Interviewer: The binder covers a mostly helical surface, mixing charged and nonpolar side chains, on an HTH MerR-type domain-containing protein from Lactobacillaceae.

The target sequence is: MRIQEMAAESGLTTYALRFYERKGLVTPKRDARGDRDYSPVEQSAVHRIAMYRRAGLSVEEIKAIFTGMPTTEMITLLRTTRDKTIAQRQAMDETIAYLGEKIAHEEGRLKDGGQHIPTPSEDVDNDGLADN

The starting binder, a nanobody numbered sequentially along its chain, is: EVQLAESGGGLVEPGGSLRLSCAASGRSISIYDMGWGRQAPGKQRELVATISDDGYKAYVDSVKGRFTISRDNAKNTVYLQMNSLKPEDTAVYYCNAATIGLGGLYRESWGQGTQVTVSS

Folding the sequences together gives this model.
Amino acid sequence: MRIQEMAAESGLTTYALRFYERKGLVTPKRDARGDRDYSPVEQSAVHRIAMYRRAGLSVEEIKAIFTGMPTTEMITLLRTTRDKTIAQRQAMDETIAYLGEKIAHEEGRLKDGGQHIPTPSEDVDNDGLADN
Amino acid sequence: EVQLAESGGGLVEPGGSLRLSCAASGRSISIYDMGWGRQAPGKQRELVATISDDGYKAYVDSVKGRFTISRDNAKNTVYLQMNSLKPEDTAVYYCNAATIGLGGLYRESWGQGTQVTVSS
């Protein structure tokens, strides 16, 4: 598999793939033209790198995993990553609920005959919302 | 340590199909990257298909579209469905298990192999 196909399949850029190679996370062989060839081993490594990067792990954390992070440290890292992901999901749920409330408010304004509501002050410190 | 036992090899005509099985024991395969390698007479063993612990599949170009790797973690078993078989697929097929072990060692285990012969 060539670097362009590997990038497309993994959702990574070719720049990122070259960077991970320089960091020693993946070592594709070179063909007769000097082009990278990703075998099943390298394809699996790239897939795992992409997953860990999406989960918010640093390059150094991924390198530690690939080179044999101690079991206690691995458990702590995985727990911390899971807890951060749960918190992010909760923040997204709160944002979705807020947007739903704003949509309902604006829909109610349309039902009230579409009266023009005066634009709040252009002062950037004033949010158009009067709530807490 | 994980032990691997392959089965399902045999003699088949060109264009035929075989399904290889790899029964694992001693440890659960759920934490392993599993794979199939093959060794033709006079050649080095090559990995031809892999499946990650989370189900990502990868193949060499020579088998892509013809072979399908799968895993059943509940049965502790890995499969290789081989379709449209060619004489050049003739080899001993070996199951492989790999993971990052305690203390940083990359662990690999291979089975004893099963013979696949494709001849007219």
């Amino acid at each position: 598999m060539r670097i362009q196909e590997m990038a497309a399949e993994s959702g990574l850029t070719t720049y990122a793939l070259r960077f991970y190679e320089r960091k020693g996370l993946v070592t594709p062989k070179r063909d007769a033209r000097g082009d990278r060839d990703y075998s099943p081993v390298e394809q699996s490594a790239v897939h795992r790198i992409a997953m860990y990067r999406r989960a918010g792990l640093s390059v150094e954390e991924i390198k530690a995993i690939f080179t044999g992070m101690p079991t206690t440290e691995m458990i702590t890292l995985l727990r911390t990553t899971r807890d951060k992901t749960i918190a992010q999901r909760q923040a997204m749920d709160e944002t979705i609920a807020y947007l739903g409330e704003k949509i309902a408010h604006e829909e109610g304004r349309l039902k009230d005959g579409g009266q023009h509501i005066p634009t709040p002050s252009e002062d950037v410190d004033n949010d158009g919302l009067a709530d807490n | 340590e994980v032990q691997l036992a392959e089965s399902g090899g045999g003699l088949v005509e060109p264009g035929g199909s075989l399904r290889l099985s790899c029964a694992a024991s001693g440890r659960s395969i759920s934490i392993y990257d599993m794979g199939w390698g093959r060794q033709a007479p006079g050649k080095q063993r090559e990995l031809v298909a892999t499946i990650s612990d989370d189900g990502y599949k990868a193949y060499v170009d020579s088998v892509k579209g013809r072979f399908t790797i799968s895993r059943d973690n509940a049965k502790n078993t890995v499969y290789l469905q081989m379709n449209s078989l060619k004489p050049e697929d003739t080899a001993v097929y070996y199951c492989n298990a790999a993971t990052i072990g305690l203390g940083g060692l990359y662990r690999e285990s291979w089975g004893q192999g099963t013979q696949v012969t494709v001849s007219s």

How do they meet?

Designer: The structures and every effect on binding come from computation, not experiment. The binder's Asp33, in CDR1, and Asp53, in CDR2, form salt bridges with target Arg48. Also in CDR2, Asp54 hydrogen-bonds to target His47, Tyr56 lies along the same helix, and Thr50 and Ala58 meet target Pro40. This design is our initial reference, the best so far, on which each candidate is built.

Interviewer: Suppose Tyr56Ser were present. Would this be a poorer binder?

Designer: Yes, it is predicted to be poorer. Tyr56 hydrogen-bonds to target Glu9 and rests against Gln43, Ser44 and His47. With serine, no reliable binding arrangement emerges, probably because so short a side chain cannot cover that patch.

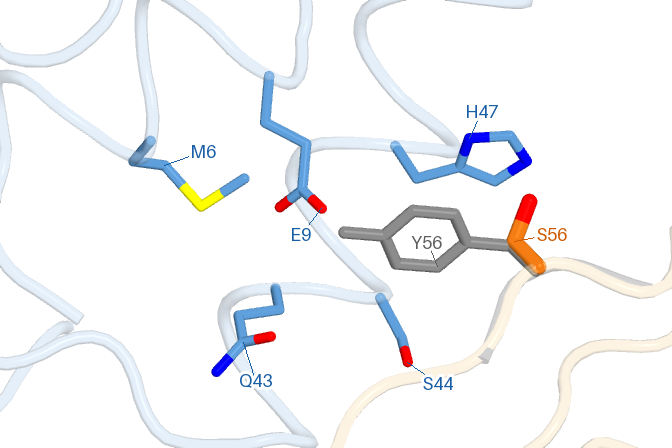
Tyr56Ser overlaid on the reference pose near target Glu9, Gln43, Ser44 and His47, with the old side chain gray, the new one orange and target residues blue. Each close-up shows one of several predicted models, with close polar atoms joined by dashes; some don't hold up in repeat predictions, and the text doesn't count them.

Interviewer: Do Tyr56Leu and Ile100Leu together compromise binding relative to the reference?

Designer: Yes, they compromise predicted binding, and the binder's placement is again uncertain. Ile100, in CDR3, only grazes target Ile65 and Phe66, so I suspect the loss of the more involved Tyr56. Leucine is hydrophobic but lacks its flat ring. The pairing leaves that unproven.

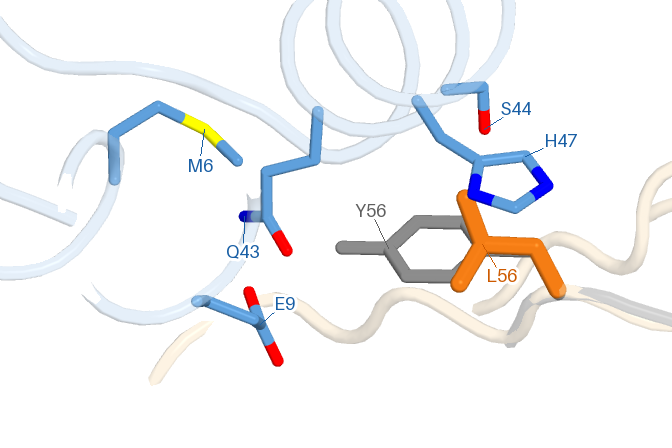
Tyr56Leu overlaid on the reference pose near target Glu9, Gln43, Ser44 and His47.

Interviewer: What is the expected affinity change for Tyr106Arg with Glu108Asp?

Designer: A predicted increase, so this becomes the reference. In CDR3, Tyr106 has no lasting target contact, whereas arginine reaches target Val41, perhaps using the nonpolar stretch of its side chain. Position 108 makes no stable contact either way. Neither mutation can take sole credit.

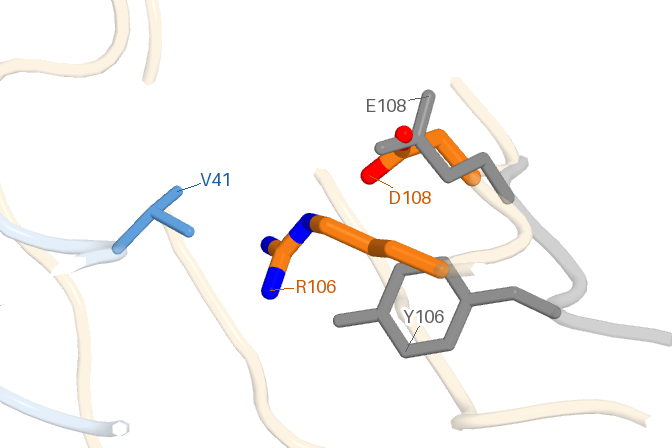
Tyr106Arg and Glu108Asp with target Val41, the old binder overlaid on the new pose.

Interviewer: Evaluate Thr50Leu: better binder, worse binder, or equivalent?

Designer: Better in the model, and it is carried forward. Here threonine touches only target Pro40, while leucine reaches Ser44 as well, and binder Asp33 gains a hydrogen bond to Ser44. The longer nonpolar side chain plausibly fills the space beside the proline ring more fully.

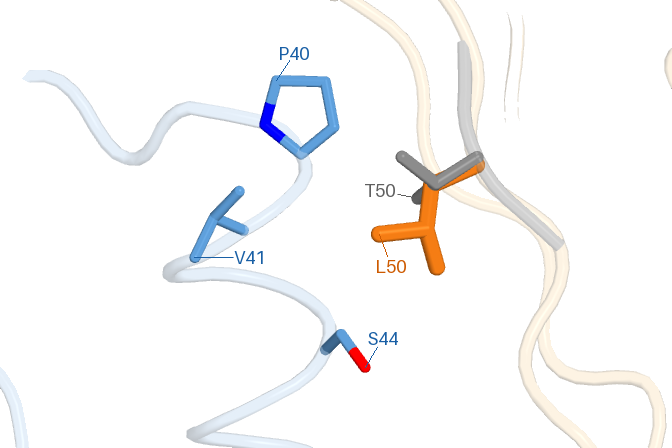
Thr50Leu beside target Pro40, Val41 and Ser44.

Interviewer: Is Leu102Phe deleterious to binding?

Designer: No, it is predicted to be neutral, and the reference stays. Leu102, in CDR3, leans on target Met74, while phenylalanine merely brushes Gly68. Binder Asp61 also loses a hydrogen bond to the backbone of target Met1. Neither lost contact seems essential.

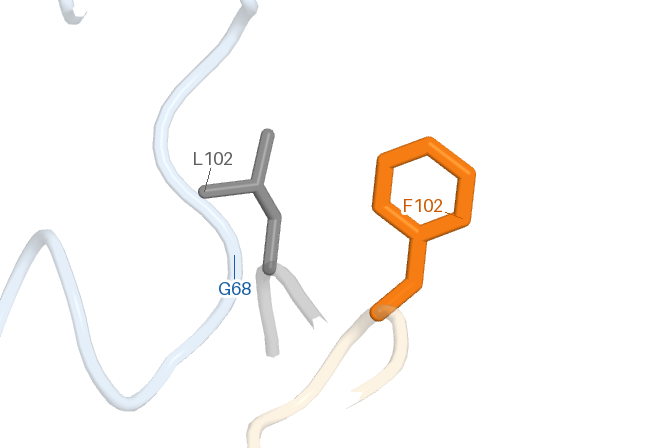
Leu102Phe near target Gly68, the old binder overlaid on the new pose.

Interviewer: Would Tyr56Thr with Gly104Asn make a poorer binder?

Designer: Yes, a far poorer one by prediction. Threonine keeps only target His47 from the tyrosine's contacts, and Asn104 loses the glycine's faint CDR3 contacts around target Phe66. The binder shifts, gaining contacts through Ile100 and Leu102 but breaking Asp54's hold on target His47. Losing the ring may let it slip, though Asn104 could contribute.

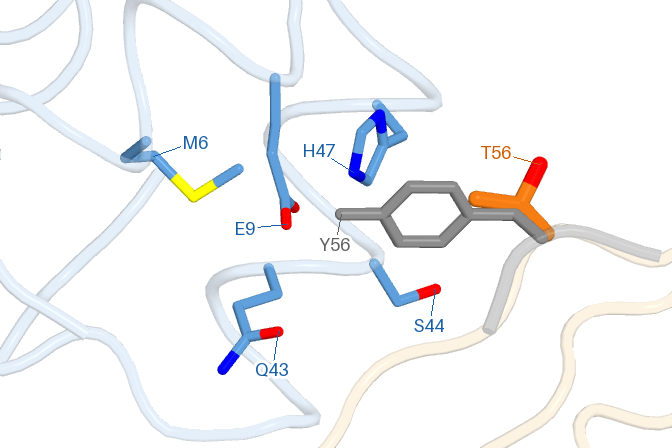
Tyr56Thr near target Glu9, Gln43, Ser44 and His47.

Interviewer: Do Asp33Ser and Asp54Val together compromise binding?

Designer: Yes, severely, according to the prediction. Asp33 pairs with target Arg48 and hydrogen-bonds to Ser44, while Asp54 hydrogen-bonds to target His47 and touches Met51. The candidate has no dependable docked position. Removing two carboxylates beside an arginine and a histidine is a likely cause, but their shares cannot be separated.

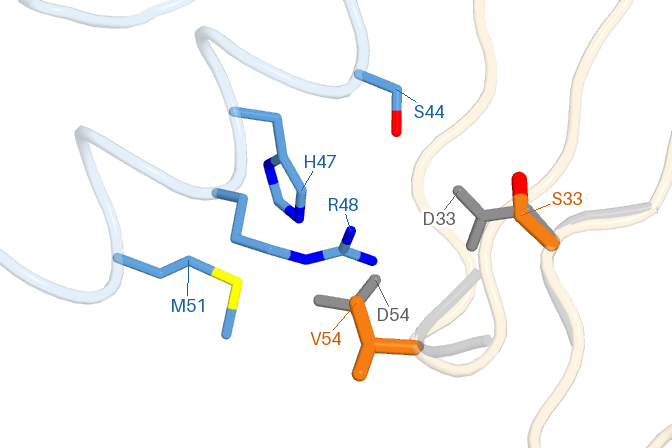
Asp33Ser and Asp54Val overlaid on the reference pose near target Ser44, His47, Arg48 and Met51.

Interviewer: What affinity change is expected from Leu50Phe with Leu102Phe?

Designer: A large predicted decrease. Phe50 adds target Val41 to leucine's Pro40 and Ser44 contacts, and Phe102 leaves target Met74. Meanwhile, binder Asp33 and Asp54 lose their hydrogen bonds to target Ser44 and His47. Since Leu102Phe alone is neutral, the likelier cause is Phe50, whose bulk may push those partners apart.

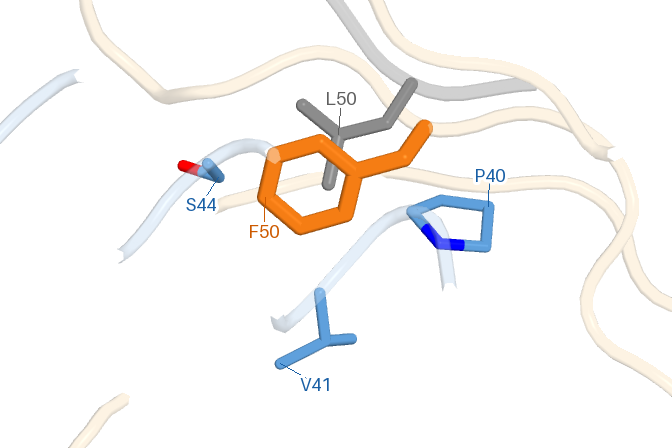
Leu50Phe beside target Pro40, Val41 and Ser44.

Interviewer: Is Ala58Val with Arg106Tyr better, worse, or equivalent?

Designer: Much worse in the model, with no trustworthy arrangement of the complex. Ala58 sits against target Pro40 and Gln43, where a branched valine may not fit. Restoring Tyr106 also removes the arginine that touches target Val41, so both mutations may matter.

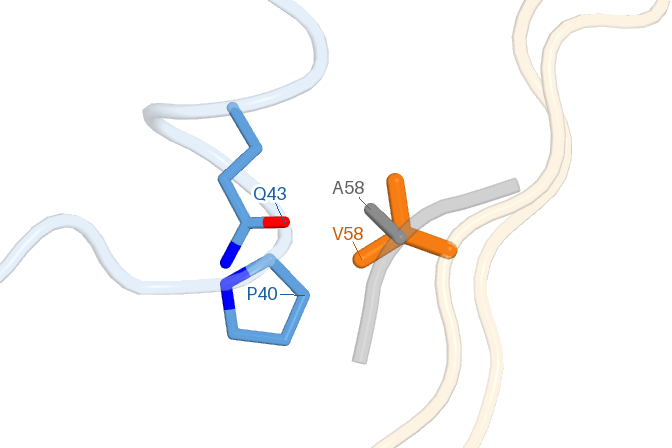
Ala58Val beside target Pro40 and Gln43.

Interviewer: Is Asp33Pro deleterious?

Designer: Yes, it is predicted to be highly deleterious, and the binder's position becomes uncertain. Proline can reproduce neither the salt bridge to target Arg48 nor the hydrogen bond to Ser44. Its ring also constrains the backbone and might distort CDR1.

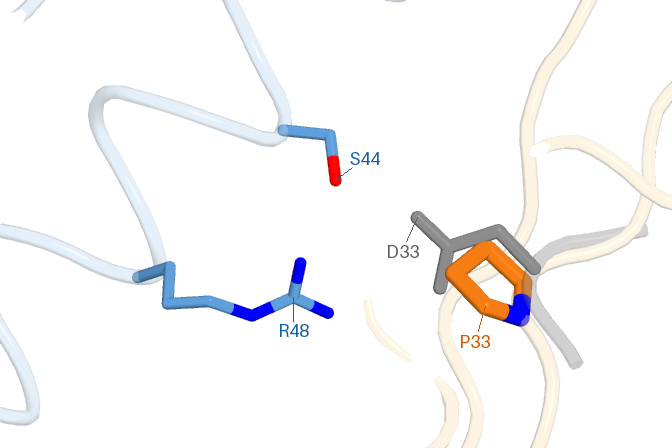
Asp33Pro overlaid on the reference pose near target Ser44 and Arg48.

Interviewer: Suppose Leu102His and Arg106Glu were both present. Would binding be poorer?

Designer: No, it is predicted to be about as good, so the reference is unchanged. Histidine keeps leucine's contact with target Met74, while glutamate gives up arginine's contact with target Val41. Unless the effects cancel, Arg106 is dispensable, which cautions against explaining the earlier gain by that contact alone.

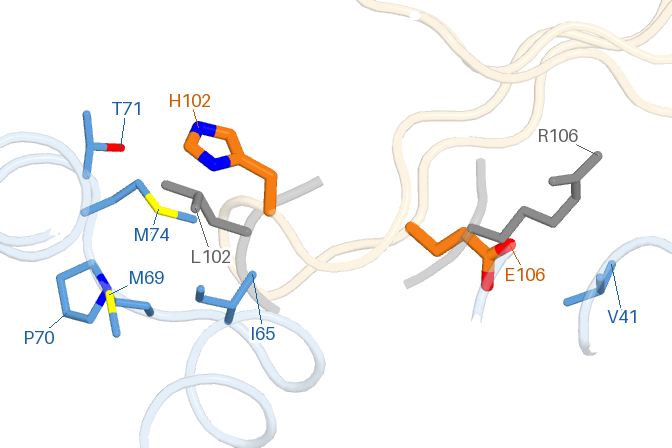
Leu102His and Arg106Glu with target Val41, Thr71 and Met74.

Interviewer: Does Asp54Ser with Gly103Leu compromise binding?

Designer: Yes, predicted binding suffers. Serine loses aspartate's hydrogen bond to target His47 and only skims His47 and Met51. In CDR3, Leu103 replaces glycine's faint contacts with packing against target Leu25, Ala45 and Phe66, and binder Leu50 reaches target Val41. The added packing may not repay the lost polar contact, though neither mutation is isolated.

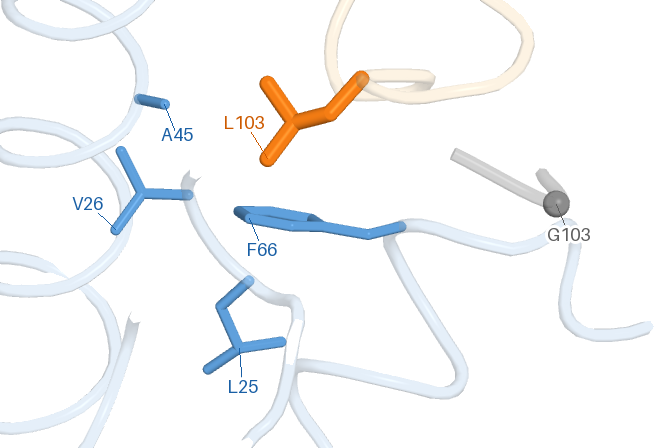
Gly103Leu near target Leu25, Ala45 and Phe66, the old binder overlaid on the new pose.

Interviewer: What is the expected affinity change for Ser52Ile?

Designer: A predicted increase, making this the reference. Ser52, in CDR2, hardly reaches target Ser44 and His47. Isoleucine lies against target Arg48, probably covering its hydrocarbon portion while the charged tip remains paired with the binder's aspartates. Binder Gly103 gains a backbone-to-backbone hydrogen bond with target Thr67. The gain comes even though Asp33 and Leu50 lose target Ser44, and Asp54 loses target Met51.

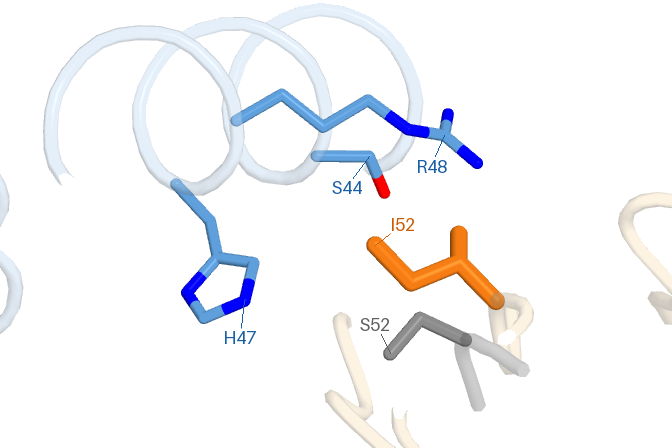
Ser52Ile beside target Ser44, His47 and Arg48.

Interviewer: Evaluate Tyr56Phe: better, worse, or equivalent?

Designer: Equivalent in the model, so tyrosine stays. In this reference, Tyr56 touches target Glu9 without a hydrogen bond. Phenylalanine loses that contact but retains target Gln43, Ser44 and His47, while binder Lys64 forms a salt bridge with Glu9. Given the serine, leucine and threonine candidates, the ring appears to matter more than the hydroxyl.

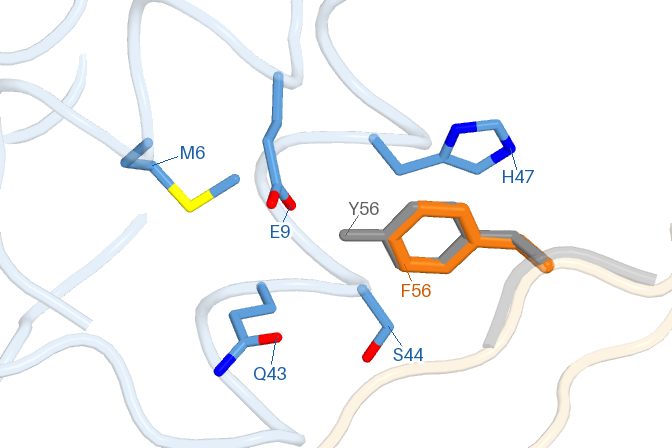
Tyr56Phe near target Glu9, Gln43, Ser44 and His47.

Interviewer: Is Ala58Leu deleterious?

Designer: Yes, strongly so by prediction. Leucine adds target Ser44 to alanine's Pro40 and Gln43 contacts, but the binder shifts. Although new contacts form elsewhere, Tyr56 loses target Glu9 and Gln43, and Asp54 stops nestling against target His47. As the valine candidate also suggests, there seems to be little room here beyond a methyl group.

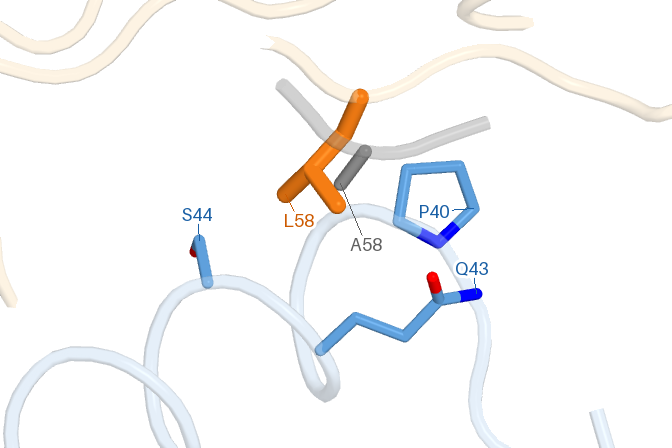
Ala58Leu beside target Pro40, Gln43 and Ser44.

Interviewer: Would Gly101Asn make a poorer binder?

Designer: No, it is expected to bind about as well, and the reference stands. Both residues only brush target Thr67 and Gly68. This CDR3 position seems to have room for an amide but no partner for it.

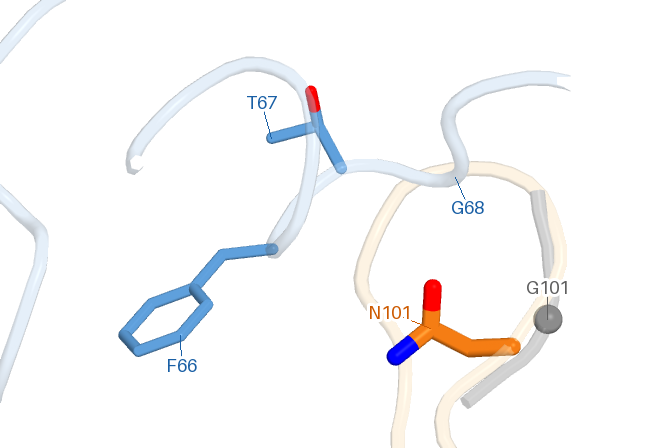
Gly101Asn near target Phe66, Thr67 and Gly68.

Interviewer: Does Gly103Met compromise binding?

Designer: No, its predicted binding matches the reference, which we keep. Methionine loses glycine's backbone hydrogen bond with target Thr67 and finds no lasting replacement. The contacts don't explain why that costs nothing, but the bond appears optional.

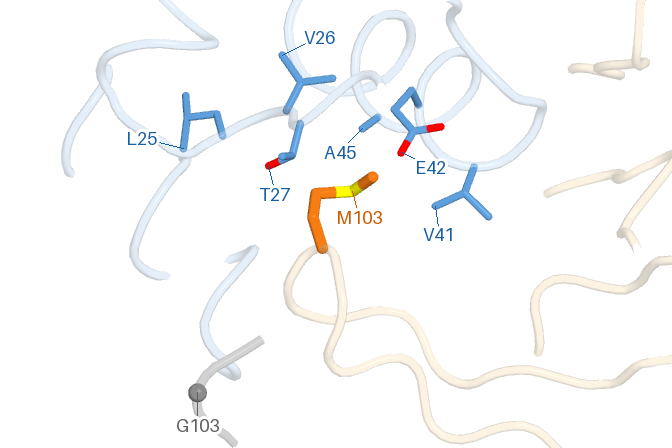
Gly103Met near target Leu25, Val41 and Ala45, the old binder overlaid on the new pose.

Interviewer: What affinity change is expected for Asp33Tyr?

Designer: A predicted decrease. Tyrosine rests against target Arg48 and hydrogen-bonds to it, but the salt bridges from both Asp33 and Asp53 disappear. Binder Lys64 gains one with target Glu9. A neutral ring seems an inadequate substitute for charge pairing at this arginine.

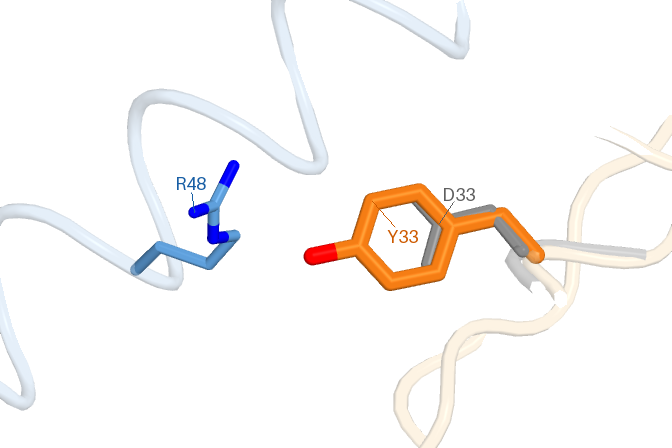
Asp33Tyr beside target Arg48.

Interviewer: Which design is best overall?

Designer: The one carrying Thr50Leu, Ser52Ile, Tyr106Arg and Glu108Asp. It is predicted to bind far better than the start, with a confidently modelled interface.

Its sequence is: EVQLAESGGGLVEPGGSLRLSCAASGRSISIYDMGWGRQAPGKQRELVALIIDDGYKAYVDSVKGRFTISRDNAKNTVYLQMNSLKPEDTAVYYCNAATIGLGGLRRDSWGQGTQVTVSS

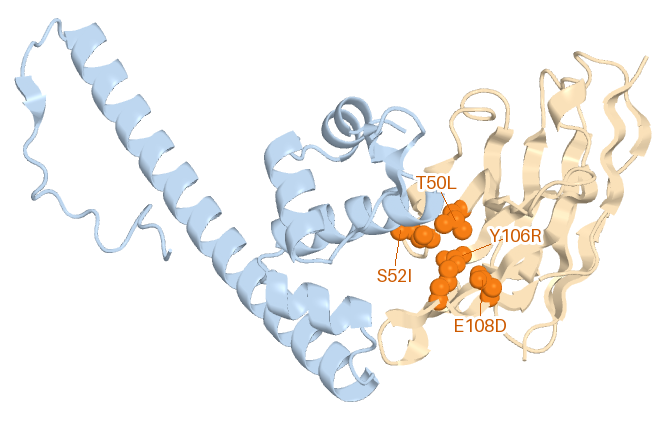
The final complex, with the target pale blue, the binder pale orange and side chains that differ from the start as orange spheres.

Interviewer: What does this target want from a binder?

Designer: The predictions favor an interface built on CDR2 and Asp33, facing the target's helix from Pro40 to Arg48. Target Arg48 suits negative charges at binder positions 33 and 53, with isoleucine alongside at 52. Target His47 appears to suit Asp54, though that residue changes only in paired mutations. Position 56 favors an aromatic ring across target Gln43, Ser44 and His47. Beside target Pro40, the preference is for a medium nonpolar side chain, leucine, at 50 and a small alanine at 58.

Around that core, binder Tyr59 hydrogen-bonds through its backbone to target Gln43. In the framework, Val60 touches target Pro40 and Lys64 pairs with target Glu5, while Asp61 bonds to the target's Met1 backbone despite sitting near the like charges of Glu5 and Asp37. CDR3 positions 101, 102, 103 and 106 look more tolerant.

The predictions argue against removing the aspartates, losing the ring at 56, enlarging 58 or, probably, placing an aromatic at 50. Extra contacts appear to offer little when they displace the ones around target His47 and Arg48.